# A nanobody against the RuBisCO chaperone RbcX

The starting design was a nanobody that sat against a helical surface of RbcX, a RuBisCO chaperone from Nostocales. All structures here were computed, and each mutation's effect was inferred from the modelled interface rather than measured.

Target sequence: MNLKQIAKDTAKTLQSYLTYQALRTVLAQLGETNPPLALWLHNFSAGKVQDGEKYIEELFLEKPDLALRIMTVREHIAEEIAEFLPEMVVTGIQQANMEKRRQHLERMTQVSLSHPSPESEQQQFSDPDWDNLAS

Starting nanobody, numbered sequentially: QVQLVESGGGLVQAGGSLRLSCAASGFTYRLSAMAWFRRAPGKEREFVAYIYDLDGSIEYTDSVKGRFTISRDHAKNTVSLQMNSLRPEDTAVYYCAKLVFRGGRTYKYWGQGTRVTVSA

Modelled complex:
């Protein structure tokens, strides 16, 4: 696997996530102005957003105006984050790794001094709406 | 900080017109809308009209379509609501609002409101 292919796959995953974020924005807008259409869009989108491009194609056939709005919103979000996203990803991974190493080292020094932590559990952070709409 | 100042309310007879105005300051976020809401006596605040910042799209609640017109003056940083063919049912306190759409949530910032009374 080469680094260029990794970058392409990462970009495709990000496009699907930004499509989901655009969908959330449009759902919030419609919730204010046209609740029946918001409900329709929510139900249509359930389980489909994990492949953002296929989702857009399917939506476009049903409701072209909504598809165009989601496309406009996702492009705007991509433009807004483009300046700082690469740096945040690298720094975020580095900081998370430093924290994991610190926690590991702390657990090693505490095992000989005290009882093990009963709540030493892994937490999965996710956007609850992403999990619902992408599945 | 976000500040919203409404003006233009008053007393008018049915069939008459009023123009509400809202001066806005402190706004730079593009996934947002300027909106008018209203609260009639004994009722909850309801949506009337909005204009979306990103693409200029406009939406109205059904009961005001064809009678009310929302508009924006970029030079004066104001939003207006032209209300024609007013009915007694339009009697309410009208609020200017900024709606910010972020992370699937809507954050609403409110003005103080301006009273509109439509007499029979």
């Amino acid at each position: 696997m080469n680094l260029k292919q990794i970058a392409k796959d990462t970009a495709k995953t990000l496009q699907s996530y930004l499509t989901y974020q655009a969908l959330r924005t449009v759902l919030a807008q419609l919730g204010e102005t046209n609740p029946p259409l918001a409900l329709w869009l929510h139900n249509f989108s359930a389980g489909k957003v994990q492949d953002g491009e296929k989702y857009i194609e399917e939506l476009f056939l049903e409701k072209p105006d909504l598809a165009l709005r989601i496309m406009t919103v996702r492009e705007h979000i991509a433009e807004e984050i483009a300046e700082f996203l690469p740096e945040m990803v690298v720094t975020g991974i580095q900081q998370a790794n430093m924290e994991k190493r610190r926690q590991h080292l702390e657990r090693m020094t505490q095992v000989s001094l005290s009882h093990p932590s009963p709540e030493s559990e892994q937490q999965q952070f996710s956007d609850p709406d992403w999990d619902n709409l992408a599945s | 900080q976000v500040q919203l100042v409404e003006s233009g309310g008053g007393l008018v007879q049915a069939g008459g017109s009023l123009r509400l105005s809202c001066a806005a300051s402190g706004f730079t976020y593009r996934l947002s809308a300027m909106a008018w809401f209203r609260r009639a006596p004994g009722k909850e605040r309801e949506f009337v009209a909005y204009i979306y910042d990103l693409d200029g799209s406009i939406e109205y609640t059904d009961s005001v379509k064809g009678r009310f017109t929302i508009s924006r003056d970029h030079a004066k940083n104001t939003v207006s609501l032209q209300m024609n063919s007013l009915r007694p049912e339009d009697t309410a306190v009208y609020y200017c609002a900024k709606l910010v759409f972020r992370g699937g949530r809507t954050y609403k910032y409110w003005g103080q409101g301006t009273r509109v009374t439509v007499s029979a």

In CDR1, Arg30 and Leu31 rested on target His76. In CDR2, Tyr52 and Ser57 hydrogen-bonded to target Gln29 and Arg69 respectively, while Leu54 lay across target Thr72, Val73 and His76. Binder Tyr50, Glu59 and framework Phe47 gathered around target Thr33. In CDR3, Phe101 covered target Ala28 and Gln29, the Gly103 backbone hydrogen-bonded to target Arg24, and Leu99 and Lys108 met target Glu32.

1. Phenylalanine 101 to lysine was predicted to reduce affinity sharply relative to the starting design, the first incumbent. The ring had covered target Ala28 and Gln29, and the mutant could not be placed reliably. A long, charged side chain may have been unwelcome there.

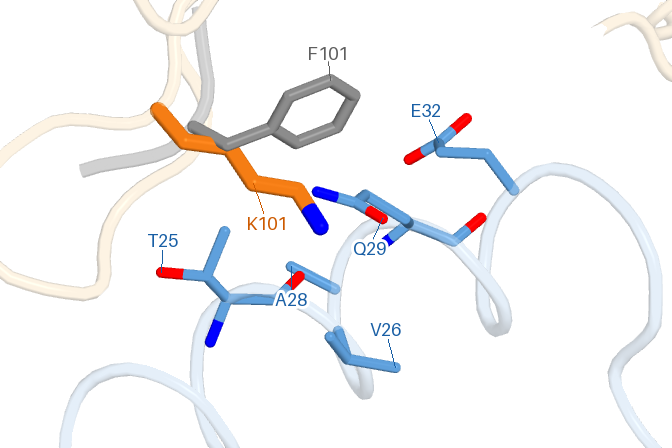
Phenylalanine 101 (gray) to lysine (orange), overlaid on the earlier pose, with target Ala28, Gln29 and Glu32 (blue). Only one of the repeated predictions is pictured each time, with dashes for its possible hydrogen bonds; the text counts only contacts that most of the models share.

2. The interface after threonine 106 to tryptophan was plausibly far less stable. This CDR3 threonine had only grazed target Ala28 and Glu32, and the mutant found no convincing binding mode, perhaps for lack of room for an indole.

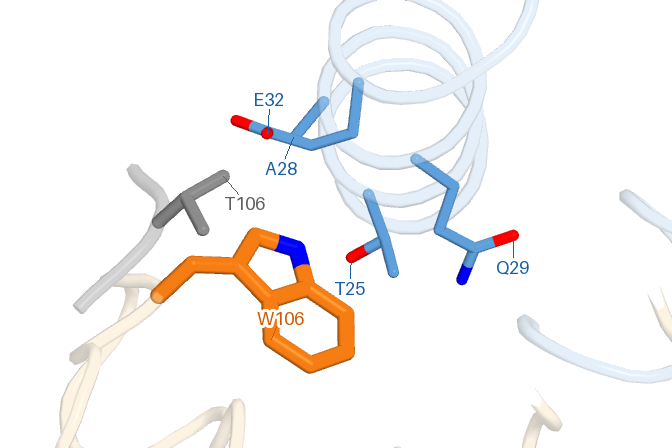
Threonine 106 to tryptophan, overlaid on the earlier pose, with target Ala28 and Glu32.

3. The tyrosine 50 to histidine design performed better than the incumbent in the prediction and replaced it. Both rings leaned on target Thr33, so the contacts did not explain the gain.

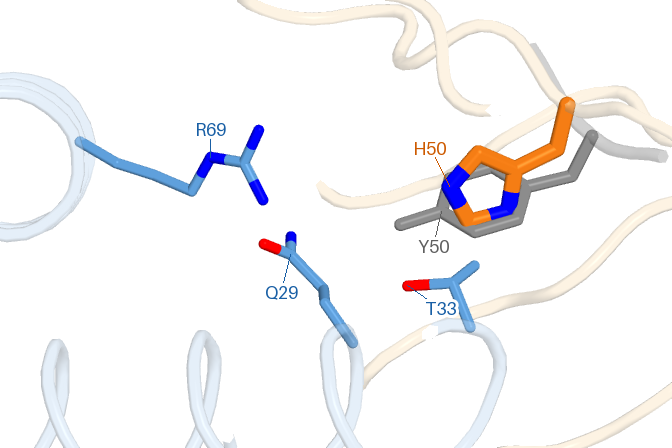
Tyrosine 50 to histidine, with target Gln29, Thr33 and Arg69.

4. With glycine 104 to alanine, threonine 106 to phenylalanine and lysine 108 to phenylalanine, the modelled interaction was strongly disfavoured. In the incumbent, Gly104 had skimmed target Arg24 and Ala28, while Thr106 touched target Glu32 and Lys108 formed a salt bridge with it. No dependable pose remained. Losing the charge pair was a plausible cause, but was never tested alone.

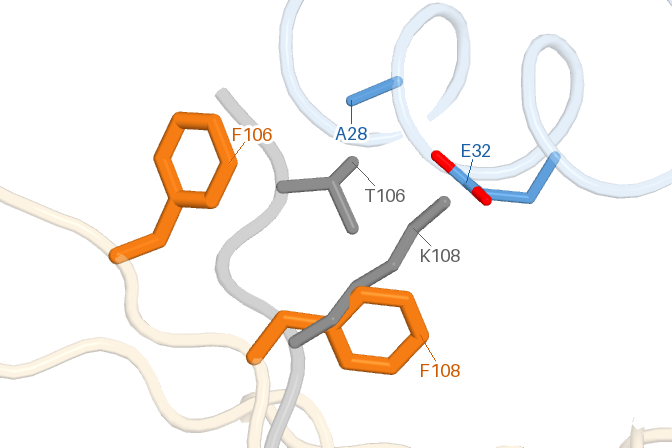
Threonine 106 and lysine 108 to phenylalanine, overlaid on the earlier pose, with target Ala28 and Glu32.

5. The binder with leucine 31 to valine was expected to bind far less avidly than the incumbent. Leucine had rested on target His76, and with valine the docking became uncertain. The shorter, beta-branched side chain may not have reached the imidazole.

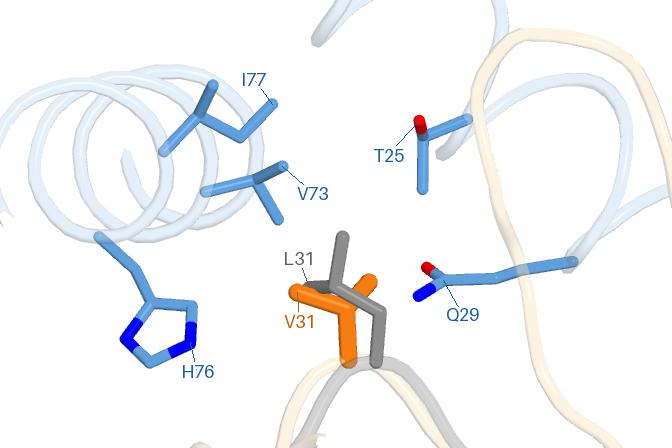
Leucine 31 to valine, with target Val73, His76 and Ile77.

6. Serine 57 to tryptophan, set against the incumbent, was predicted to be weaker. A hydrogen bond to target Arg69 gave way to packing against target Asp65 and Arg69, suggesting that a small hydroxyl served this charged patch better than added surface.

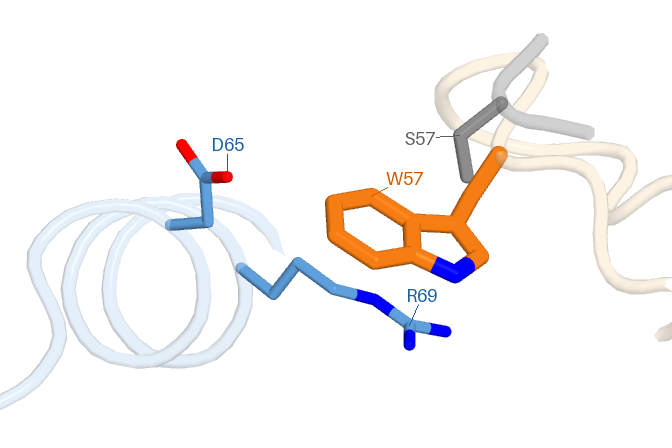
Serine 57 to tryptophan, with target Asp65 and Arg69.

7. Leucine 31 to asparagine was predicted to reduce affinity greatly. The contact with target His76 had no clear successor, as the complex was poorly defined. Asparagine is close to leucine in size but polar, so, taken with valine, this suggested a need for both reach and hydrophobicity.

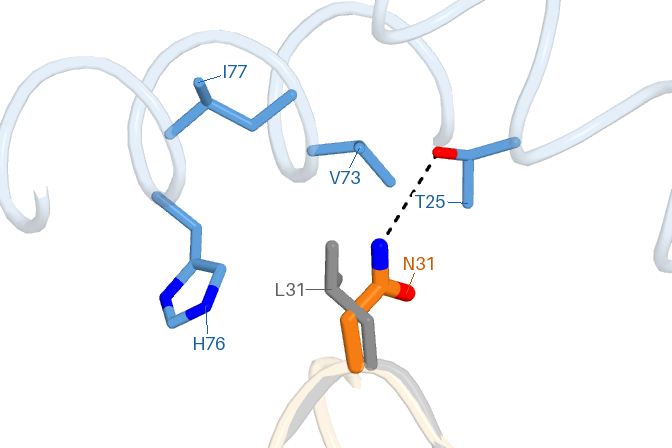
Leucine 31 to asparagine, with target Val73, His76 and Ile77.

8. After glycine 104 to tyrosine, the modelled interface was much less stable. Glycine had only brushed target Arg24 and Ala28, yet the mutant had no settled orientation. The loop may have needed glycine's small size or backbone freedom.

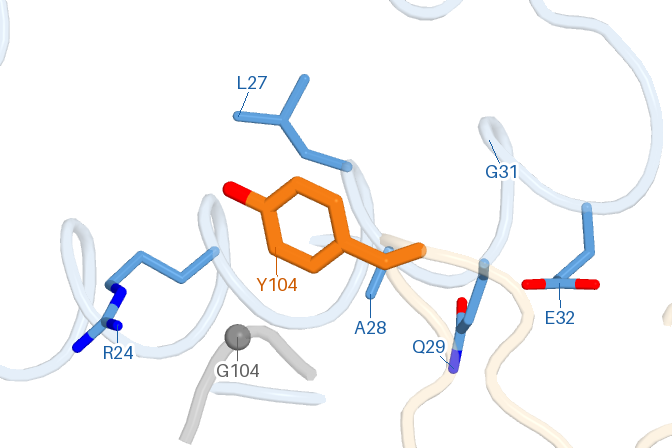
Glycine 104 to tyrosine, overlaid on the earlier pose, with target Arg24 and Ala28.

9. The tyrosine 52 to phenylalanine design outperformed the incumbent in the prediction and was carried forward, along with His50. Tyrosine had by then been lying against target Gln29 and Arg69, whereas phenylalanine met target Gln29 and Val73. Binder Leu31 also reached target Ile77, and binder His50 reached target Gln29. Shedding the hydroxyl probably let the ring settle toward the apolar valine.

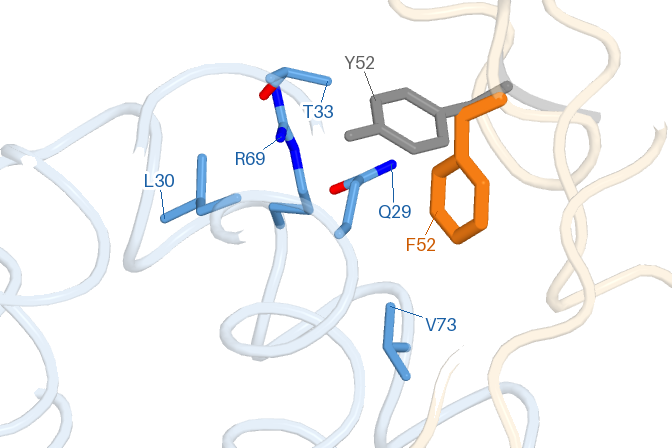
Tyrosine 52 to phenylalanine, with target Gln29, Arg69 and Val73.

10. Under arginine 30 to tyrosine, glycine 103 to glutamine and threonine 106 to tyrosine, the computed interaction was heavily disfavoured. The original residues had engaged target His76, Arg24 and Glu32 respectively, and the mutant lacked a trustworthy pose. Crowding in CDR3 was possible, though no single mutation could be blamed.

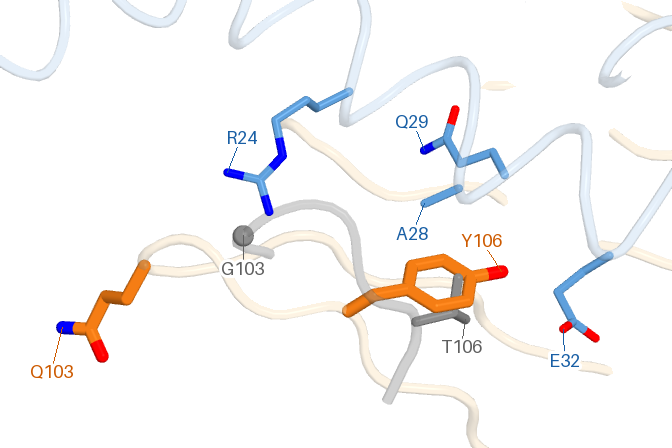
Threonine 106 to tyrosine and glycine 103 to glutamine, with target Arg24, Ala28 and Glu32.

11. With glycine 104 to leucine, the binder was expected to bind much less avidly than the incumbent. A light touch on target Arg24 and Ala28 again gave way to uncertain placement, implying that aliphatic bulk fitted no better than aromatic bulk.

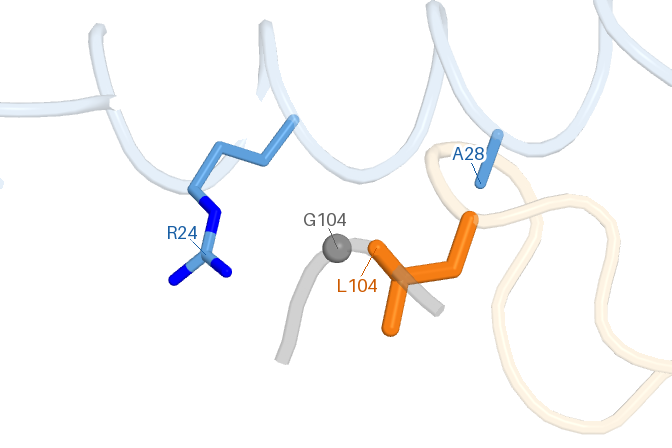
Glycine 104 to leucine, overlaid on the earlier pose, with target Arg24 and Ala28.

12. Alanine 33 to leucine, histidine 50 to tyrosine and arginine 102 to leucine together gave stronger predicted binding, making this the incumbent. In CDR1, Leu33 reached target Gln29, where alanine had made no lasting contact. The restored Tyr50 kept target Thr33, left Gln29 and hydrogen-bonded to target Arg69. Neither residue at CDR3 position 102 engaged the target consistently. Binder Phe52 picked up target Arg69 and binder Asp55 picked up target Thr72, while binder Leu31 lost target Ile77 and binder Glu59 lost target Thr33 and a salt bridge to target Arg69. Leu33 may have relieved position 50 of covering the glutamine, but the contributions could not be separated.

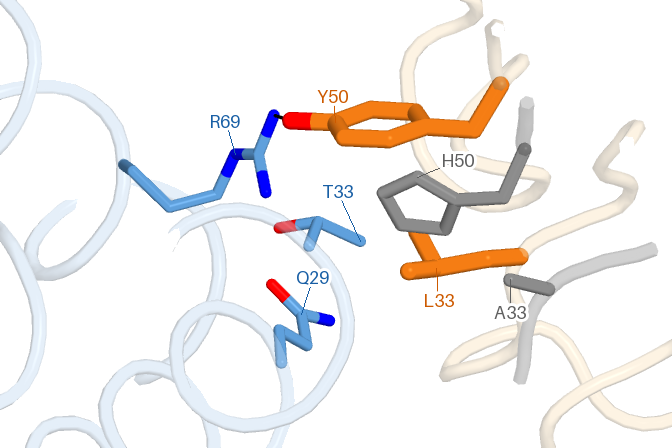
Histidine 50 to tyrosine and alanine 33 to leucine, with target Gln29, Thr33 and Arg69.

13. Phenylalanine 52 to leucine was predicted to lower affinity steeply. The ring had spanned target Gln29, Arg69 and Val73, and without it no reliable complex emerged. Leucine probably lacked the broad, flat face needed to bridge them.

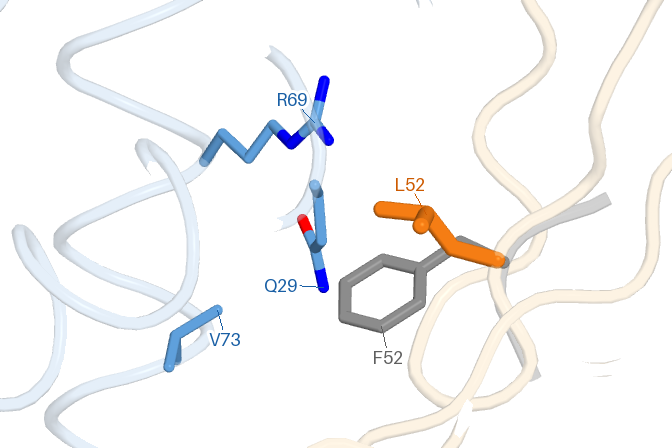
Phenylalanine 52 to leucine, with target Gln29, Arg69 and Val73.

14. The interface after arginine 30 to aspartate, leucine 33 to isoleucine and phenylalanine 101 to isoleucine was plausibly far less stable. The nanobody adopted a different pose. Position 30 lost target His76, position 33 left target Gln29 to graze target Leu14, Phe84 and Leu85, and position 101 moved from target Ala28 and Gln29 to Gln21. The rearrangement obscured which mutation was responsible.

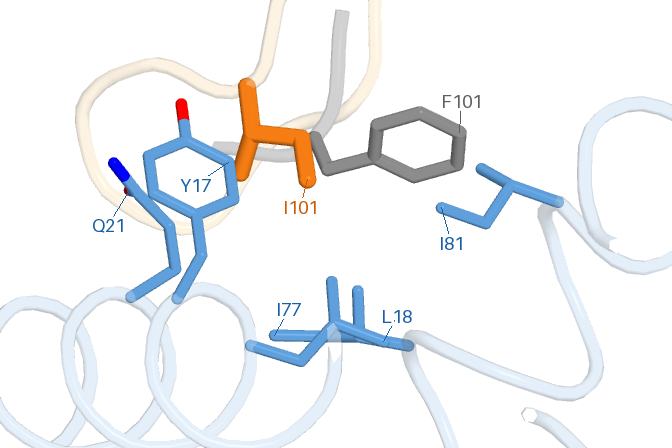
Phenylalanine 101 to isoleucine, the old binder overlaid on the new pose, with target Tyr17, Leu18 and Gln21.

15. The design with arginine 30 to tyrosine, tyrosine 50 to alanine and phenylalanine 52 to leucine performed far worse than the incumbent in the prediction. Tyr30 kept target His76 and added Glu80, but Ala50 lost the hydrogen bond to target Arg69 and scarcely reached Thr33, and Leu52 only skimmed target Gln29 and Arg69. Binder Leu31 shifted from target His76 to Thr25, and binder Leu33 and Asp55 lost their packing, although binder Glu59 regained its former contacts. Removing both CDR2 rings may have hollowed out the interface.

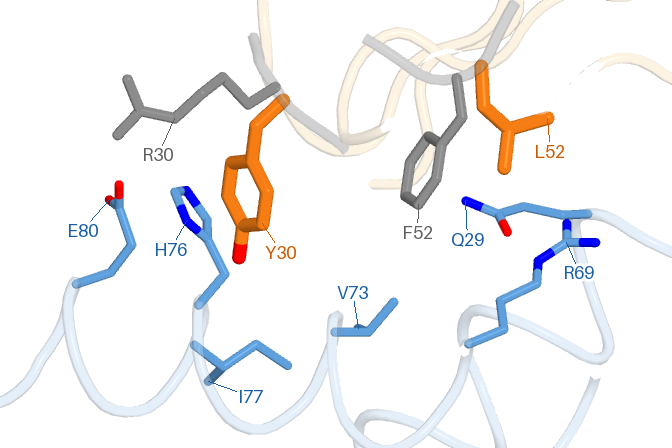
Phenylalanine 52 to leucine and arginine 30 to tyrosine, with target Gln29, Arg69, His76 and Glu80.

16. With phenylalanine 101 to leucine, the modelled interaction was disfavoured. Leucine kept target Gln29 but traded Ala28 for Thr25, while binder Thr106 gained a hydrogen bond to the target Ala28 backbone and contact with target Glu32. The branched side chain may have fitted the helix less well.

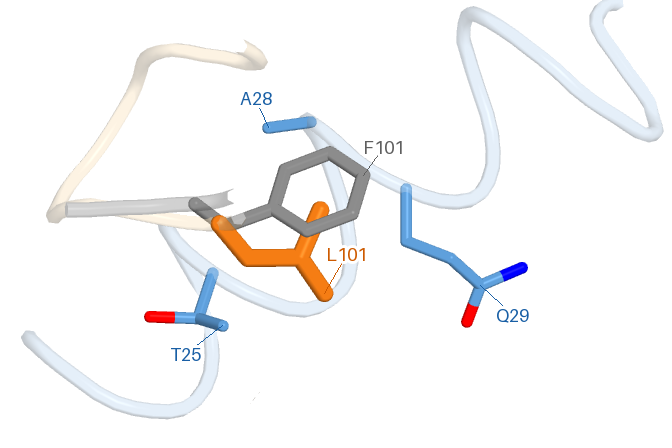
Phenylalanine 101 to leucine, with target Thr25, Ala28 and Gln29.

17. The binder with phenylalanine 101 to serine was expected to bind about as avidly as the incumbent, which was retained. Serine hardly reached target Thr25, Ala28 and Gln29, but hydrogen bonds appeared from the binder's Gly103 backbone to target Thr25 and from its Thr106 to the target Ala28 backbone. A small residue perhaps let the loop compensate for the missing ring.

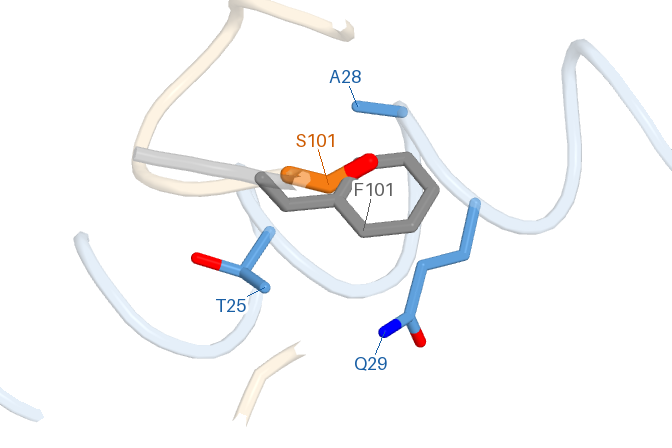
Phenylalanine 101 to serine, with target Thr25, Ala28 and Gln29.

18. Aspartate 55 to serine, against the incumbent, was computed to be far weaker. This CDR2 aspartate had rested on target Thr72, and the mutant could not be docked with confidence. That contact alone hardly explained so large a loss.

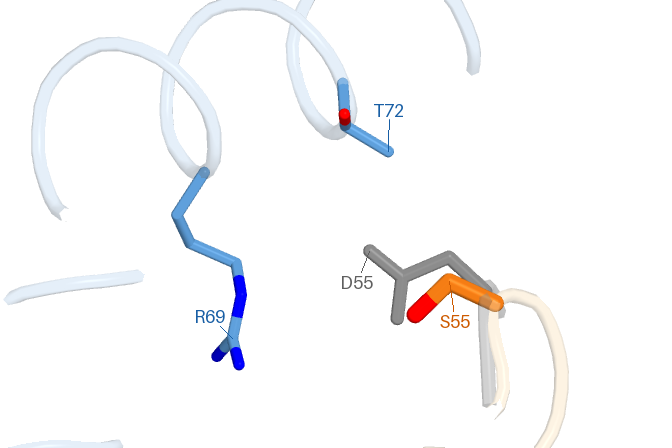
Aspartate 55 to serine, overlaid on the earlier pose, with target Arg69 and Thr72.

The best design overall was design 12, which differed from the start by Leu33, Phe52 and Leu102. It was predicted to bind far better than the starting nanobody, through a confidently modelled interface.

Final sequence: QVQLVESGGGLVQAGGSLRLSCAASGFTYRLSLMAWFRRAPGKEREFVAYIFDLDGSIEYTDSVKGRFTISRDHAKNTVSLQMNSLRPEDTAVYYCAKLVFLGGRTYKYWGQGTRVTVSA

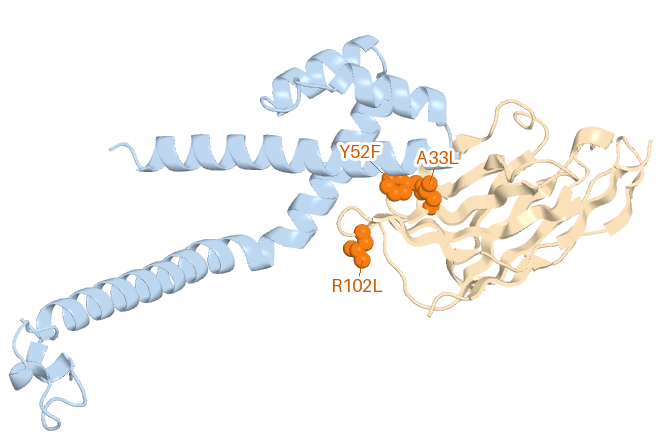
The final complex, with the target pale blue, the binder pale orange and side chains that differ from the start as orange spheres.

The predictions favoured a binder that bridged the target's helical stretches around Gln29 and Val73. On the binder, that meant phenylalanine at 52, leucine at 31 against target His76, serine at 57 to hydrogen-bond with target Arg69, and aspartate at 55. Position 50 did well with a polar ring: histidine in the starting background, or tyrosine alongside Leu33, Phe52 and Leu102. Binder Arg30, Phe47, Leu54, Leu99 and the salt-bridging Lys108 also lined the interface, though none was tested alone. Position 101 accepted phenylalanine or serine, but fared worse with leucine and much worse with lysine. The predictions argued against shortening Leu31 or making it polar, removing the ring at 52, and adding bulk at binder positions 57, 104 or 106.